Side-chain substitutions in a nanobody against an acyl carrier protein

The target was an acyl carrier protein from Mycobacteriales, a member of a family that ferries acyl chains between enzymes. The site was a mostly helical surface with adjoining loops, where hydrophobic side chains lay among polar and acidic ones.

Target sequence: MNDLQGAEDRVRGALNTALAGKVDLSGLGASDNLFDAGMTSHQTVQVMLALEDEFDVEFPDDRLNKATFSSIGSMVEALKDLA

Starting nanobody sequence: QVQLQESGGGLVQAGGSLRLSCAASERKSGPRQVGWFRQGPGKEREFAAAIVISFGVTYYADSVKGRFTISRDNDKNTVYLQMNSLKPDDTAVYYCAAPRRLSRNFYPNERGYDYWGQGTQVTVSS

In silico complex, binder last:
Amino acid sequence: MNDLQGAEDRVRGALNTALAGKVDLSGLGASDNLFDAGMTSHQTVQVMLALEDEFDVEFPDDRLNKATFSSIGSMVEALKDLA
Amino acid sequence: QVQLQESGGGLVQAGGSLRLSCAASERKSGPRQVGWFRQGPGKEREFAAAIVISFGVTYYADSVKGRFTISRDNDKNTVYLQMNSLKPDDTAVYYCAAPRRLSRNFYPNERGYDYWGQGTQVTVSS
């Protein structure tokens, strides 16, 4: 799978599920900072779990940091090397 | 293939404090999540606290919030449970546990935990 758009769509879906509407993703681009948009540290854990379920992967320790989960784009990049 | 060992249990007077430790076996990396569960006499095992190691995110059962603090020392693969203002109802065998990988069962579901320590007894006398 080389489709960055497909991966971004799957990430957005997982975010909507994990965040349950508590963070408004409408209007956010791939580079927009999710923590600035209101995502909390506890929600980051839910997002990580949802991504691992969606992509059937386990993030390595060096990816479990705020930078990886700061934007949709950073999540897509982290997942490309795993999937 | 994570091995977990609890320590720090004992007898303490009500209002006192104890600090439990959960040490993981030597490995390239430790568990991603550690939970503490407890089982009092004649009771079902119940969730007490958990930490997601990489982010330091913590979770607590309502019955221990404000009295227990879970923390980590990543350099030593050790998780601590500081227990303050102990009550007789806190008397239990305390277990630390870790999943094979991080799961959505981080709180309060013990089914999400695959590796369990042998437990350490905490007894709080009135």

Numbering runs sequentially along each chain and follows no antibody scheme. All structures were modeled, so every effect on binding is a prediction and none was measured.

At the start, binder CDR2 residues V52, S54, F55, V57 and Y59 covered a patch that included target H42, V45, L64 and F69, and binder T58 made a backbone hydrogen bond to H42. In CDR1, R32 formed salt bridges with target E52 and E58. In CDR3, R101 rested against target E58 and F106 against target L49. Each step modified the working design, meaning the best one so far, and was compared with it. All substitutions were in the binder.

The first step combined S54→E and Y59→Q in CDR2 with R101→M in CDR3, and computed binding went down sharply. The original residues had met target L64, H42 and E58, respectively, and the variant could not be placed reliably. A new charge beside leucine, the missing aromatic ring or the loss of positive charge near glutamate could each have contributed.

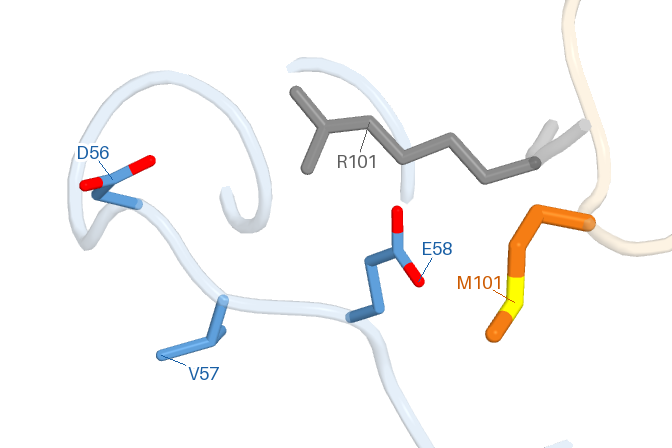
R101→M beside target D56, V57 and E58, with the old side chain gray, the new one orange and target residues blue. Throughout, dashed lines are the polar contacts of just the one model drawn; the text follows the consensus of the predictions, so the two can differ.

Next, R104→P in CDR3 underperformed in silico. The arginine had only grazed target L49 and D53, and the proline variant had no dependable binding mode. Proline removes a charge and restricts the backbone, either of which may have mattered in this background.

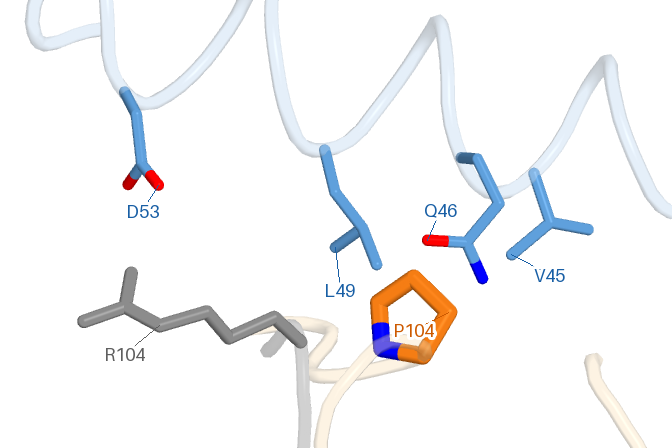
R104→P laid onto the earlier pose, near target L49 and D53.

Pairing S103→T with R104→P was predicted to be deleterious. Binder S103 had made no lasting contact, and the model again left the complex uncertain. An extra methyl group next door evidently did not offset the proline.

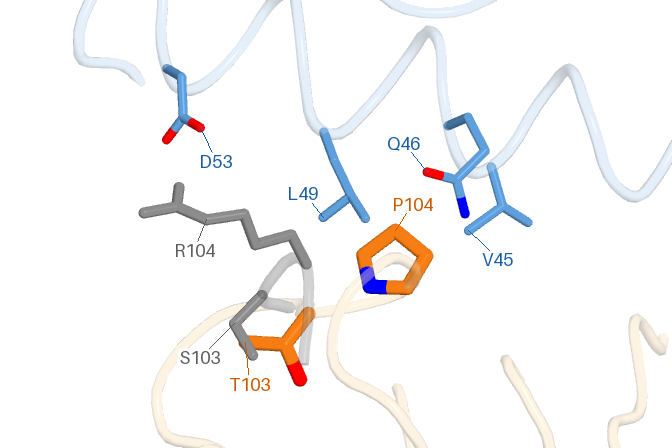
S103→T and R104→P overlaid on the earlier pose, with target V45, Q46, L49 and D53.

With R101→E alone, computed binding went down. The arginine had lain against target E58, so the reversal plausibly brought like charges together, although no reliable pose emerged to confirm this.

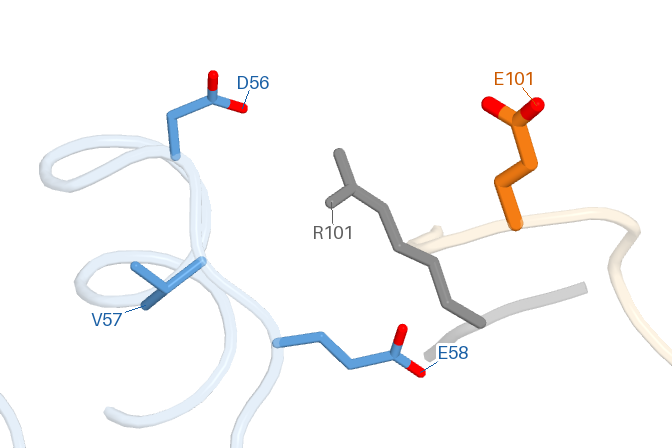
R101→E next to target D56, V57 and E58.

The CDR1 substitutions S29→V and R32→S were together predicted to be damaging. Binder S29 had merely brushed target D61, whereas R32 had paired with target E52 and E58. The variant's placement was unclear. A short, neutral serine cannot supply those salt bridges, which made it the likelier cause.

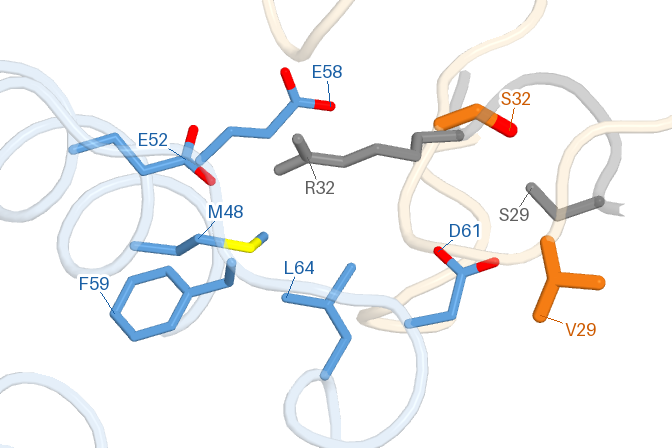
S29→V and R32→S on the earlier pose, near target E52, E58 and D61.

Still from the starting sequence, S54→A, F55→L and R104→P together outperformed it in silico and became the working design. Binder A54 kept the contact with target L64, offering that hydrophobic residue a methyl group with no hydroxyl. Binder L55 retained target L64 and N65 but gave up the phenylalanine's contacts with T44, M48 and F69. In CDR3, P104 lightly touched target L49, while F106 left it. Since proline had hurt by itself, the gain probably came from CDR2, though this step could not apportion it.

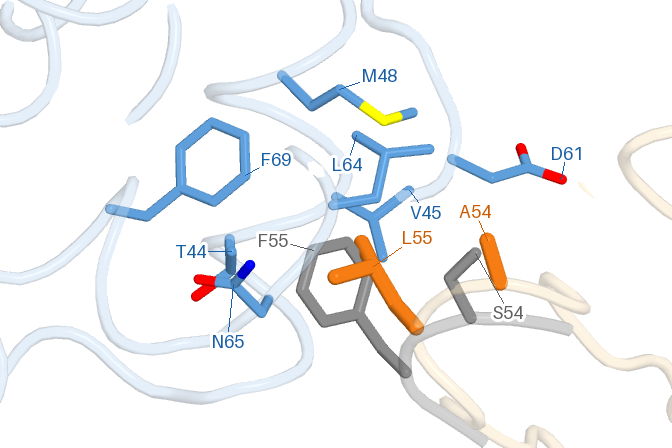
S54→A and F55→L among target T44, M48, L64, N65 and F69.

L55→G was predicted to be severely deleterious. The leucine had nestled against target L64 and N65, and with glycine no convincing complex was found. Removing the side chain probably emptied a hydrophobic contact and loosened CDR2.

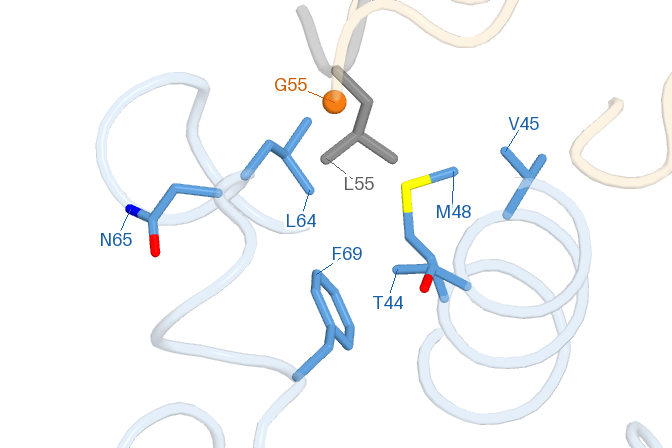
L55→G laid onto the earlier pose, facing target L64, N65 and F69.

Y59→D was predicted to be neutral and was not kept. The tyrosine had leaned on target H42, which aspartate scarcely reached. Meanwhile, binder F106 picked up target H42 and binder L55 met target V45, possibly compensating for the lost ring.

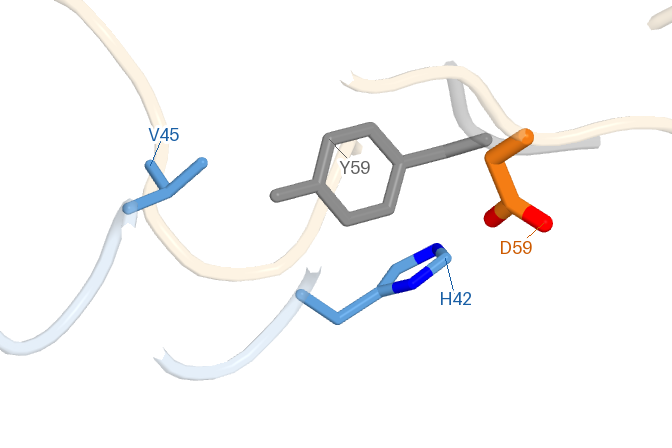
Y59→D beside target H42 and V45.

After V57→T in CDR2, computed binding stayed about level, so valine remained. It had contacted target S41, H42 and V45. Threonine, similar in shape, preserved the packing against H42 and V45 and hydrogen-bonded to S41, while binder L55 also reached target V45. The new bond may only have repaid the cost of stripping water from the hydroxyl.

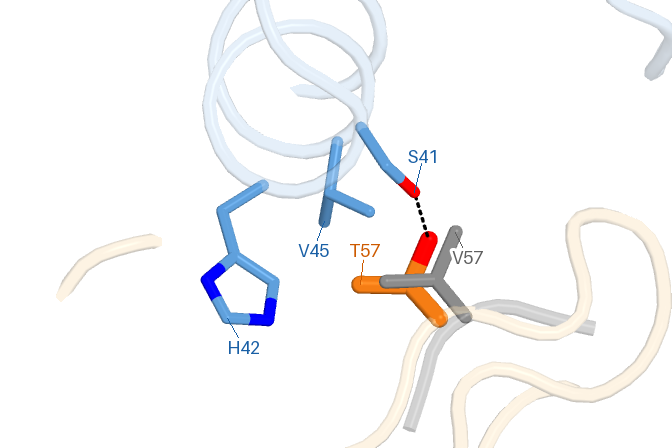
V57→T against target S41, H42 and V45.

A step joining R32→Y in CDR1 with L102→M in CDR3 underperformed in silico. Tyrosine lost the salt bridges to target E52 and E58 and only skimmed the latter. Methionine added target M48 to the leucine's contact with L49, and binder R101 gained a salt bridge to E58. These additions apparently did not make up for the missing arginine.

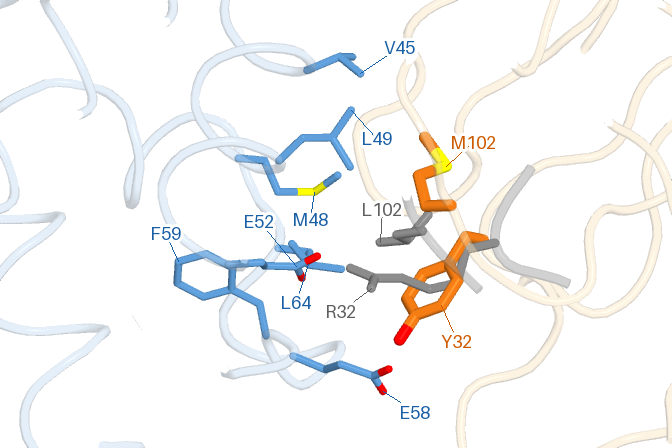
R32→Y and L102→M with target M48, L49, E52 and E58.

At the same positions, R32→W and L102→W drove computed binding far down. The working design had engaged target E52, E58 and L49 here, but the variant had no trustworthy pose. Tryptophan cannot replace arginine's charge, and the bulky rings may also have crowded the interface.

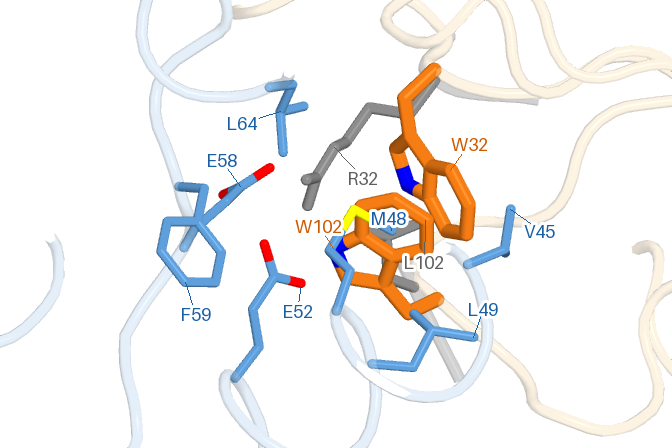
R32→W and L102→W overlaid on the earlier pose, near target L49, E52 and E58.

The conservative CDR3 substitutions R100→K and S103→T were predicted to be beneficial, and both were carried forward. Neither residue at position 100 held a stable contact, and threonine lost the serine's faint touch on target L49. Elsewhere, binder L55 gained target V45. The substituted residues' contacts did not explain the improvement, which may have reflected loop shape.

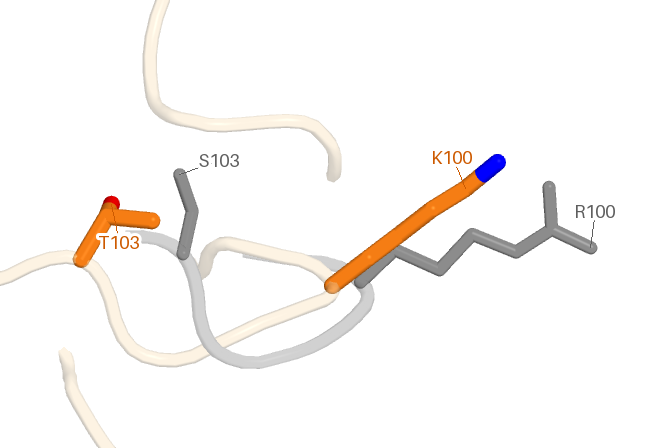
R100→K and S103→T, with the old binder laid onto the new pose.

In CDR1, K28→T was predicted to be tolerated, with no clear gain, and was set aside. Neither side chain engaged the target consistently. Binder L55 lost a contact with target T44 at no evident cost.

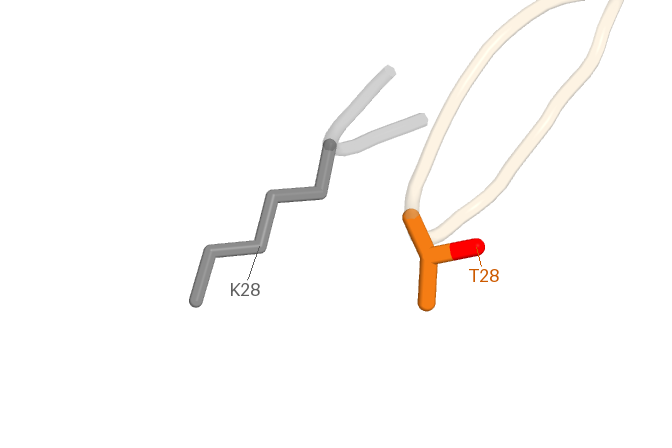
K28→T, with no target residue close enough to draw.

With Q33→A, also in CDR1, computed binding went up, and the alanine joined the working design. Position 33 had no persistent target contact before or after. Binder F106 gained target V45, while binder L55 lost target T44 and V45. The smaller residue may have let the loops settle differently, but the contacts gave no direct explanation.

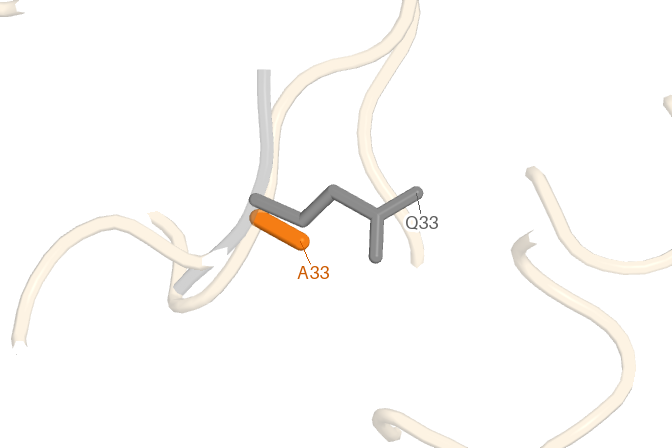
Q33→A, with no target residue in drawing range.

Combining A54→L and V57→Y in CDR2 was predicted to be highly damaging. Leucine kept target L64 and extended to the acidic D61. Tyrosine kept target S41 and V45 and reached T44 and K66, but left H42. Binder T58 lost its backbone hydrogen bond to that histidine, and binder R32 stopped packing against target E58. Although binder Y59 gained a hydrogen bond to H42 and binder F106 moved against it, the larger side chains appeared to have disturbed a close fit.

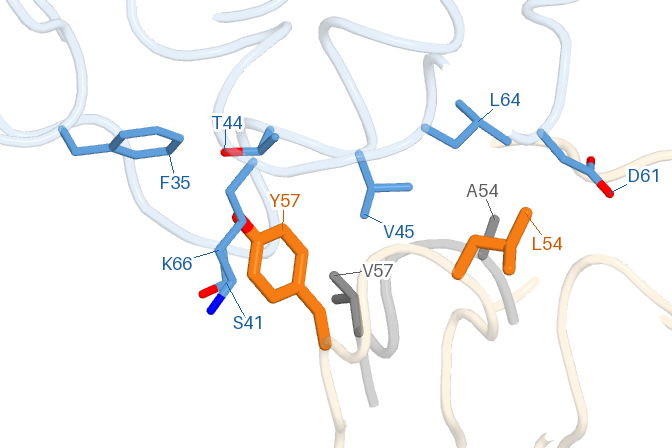
A54→L and V57→Y among target S41, T44, V45, D61, L64 and K66.

The reversion L55→F underperformed in silico by a wide margin. Leucine by now contacted target L64, N65 and F69, and phenylalanine kept these and added M48. The contacts alone did not explain the drop, though the rigid ring may have fitted less comfortably. This single substitution suggested that leucine had contributed to the earlier gain made with A54 and P104.

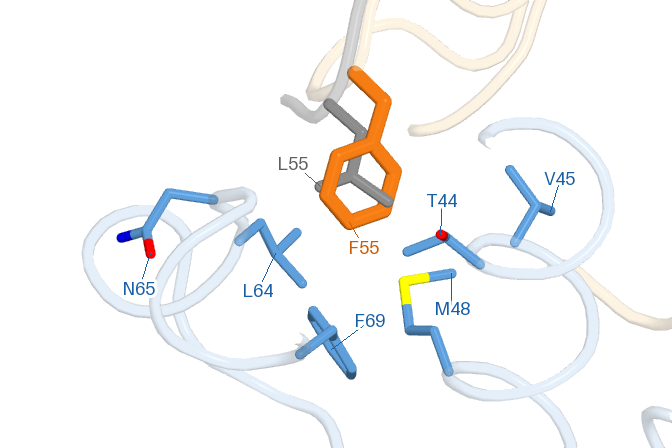
L55→F facing target M48, L64, N65 and F69.

When R32→Q accompanied L102→M, computed binding went down. The uncharged glutamine made only glancing contact with target E52 and E58 in place of the salt bridges. Methionine again spanned target M48 and L49, and binder R101 hydrogen-bonded to the backbone of target V57. Lost charge was again the likely cause, although R32 was never substituted alone.

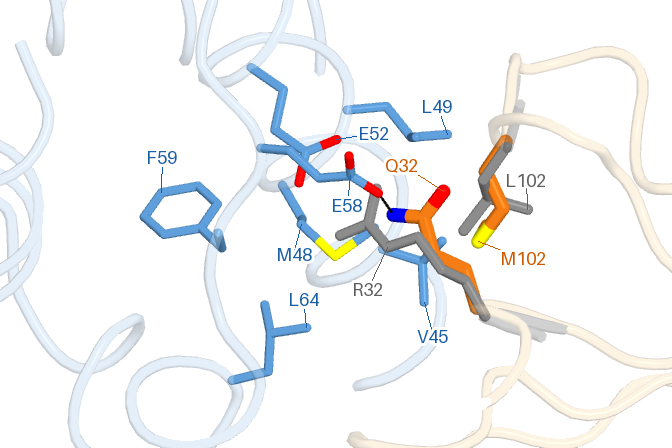
R32→Q and L102→M beside target M48, L49, E52 and E58.

The best design overall carried Q33→A, S54→A, F55→L, R100→K, S103→T and R104→P. It far outperformed the starting nanobody in silico, and its interface was modeled with confidence.

Final sequence: QVQLQESGGGLVQAGGSLRLSCAASERKSGPRAVGWFRQGPGKEREFAAAIVIALGVTYYADSVKGRFTISRDNDKNTVYLQMNSLKPDDTAVYYCAAPKRLTPNFYPNERGYDYWGQGTQVTVSS

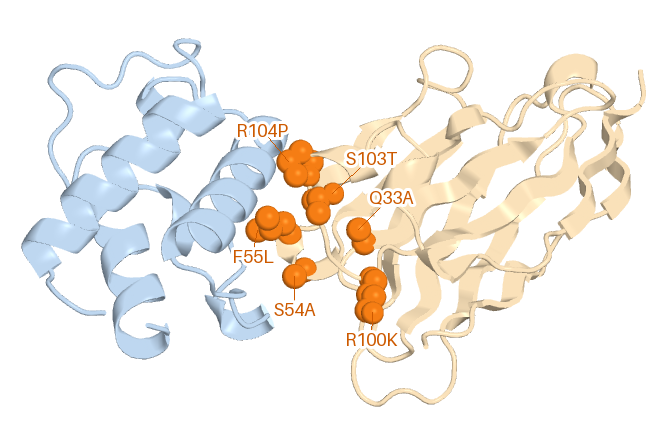
The final complex, with the target pale blue, the binder pale orange and side chains that differ from the start as orange spheres.

Against this target, the predictions favor a compact, largely hydrophobic CDR2. Binder position 55 prefers leucine against target L64, N65 and F69, with glycine and phenylalanine both far poorer. Alanine suits position 54 beside target L64, and valine or threonine suits position 57 over target S41, H42 and V45. Binder V52 and the T58 backbone hydrogen bond complete that patch, while position 59 can do without its ring.

The predictions also favor arginine at binder positions 32 and 101, near the acidic patch of target E52 and E58, and nonpolar binder residues L102, P104 and F106 over target L49 and V45. Away from direct contact, they prefer binder A33 and the pairing of K100 with T103. They argue against a negative charge at 101, combinations that remove R32, enlarging 54 and 57 together, and introducing P104 without the accompanying CDR2 substitutions.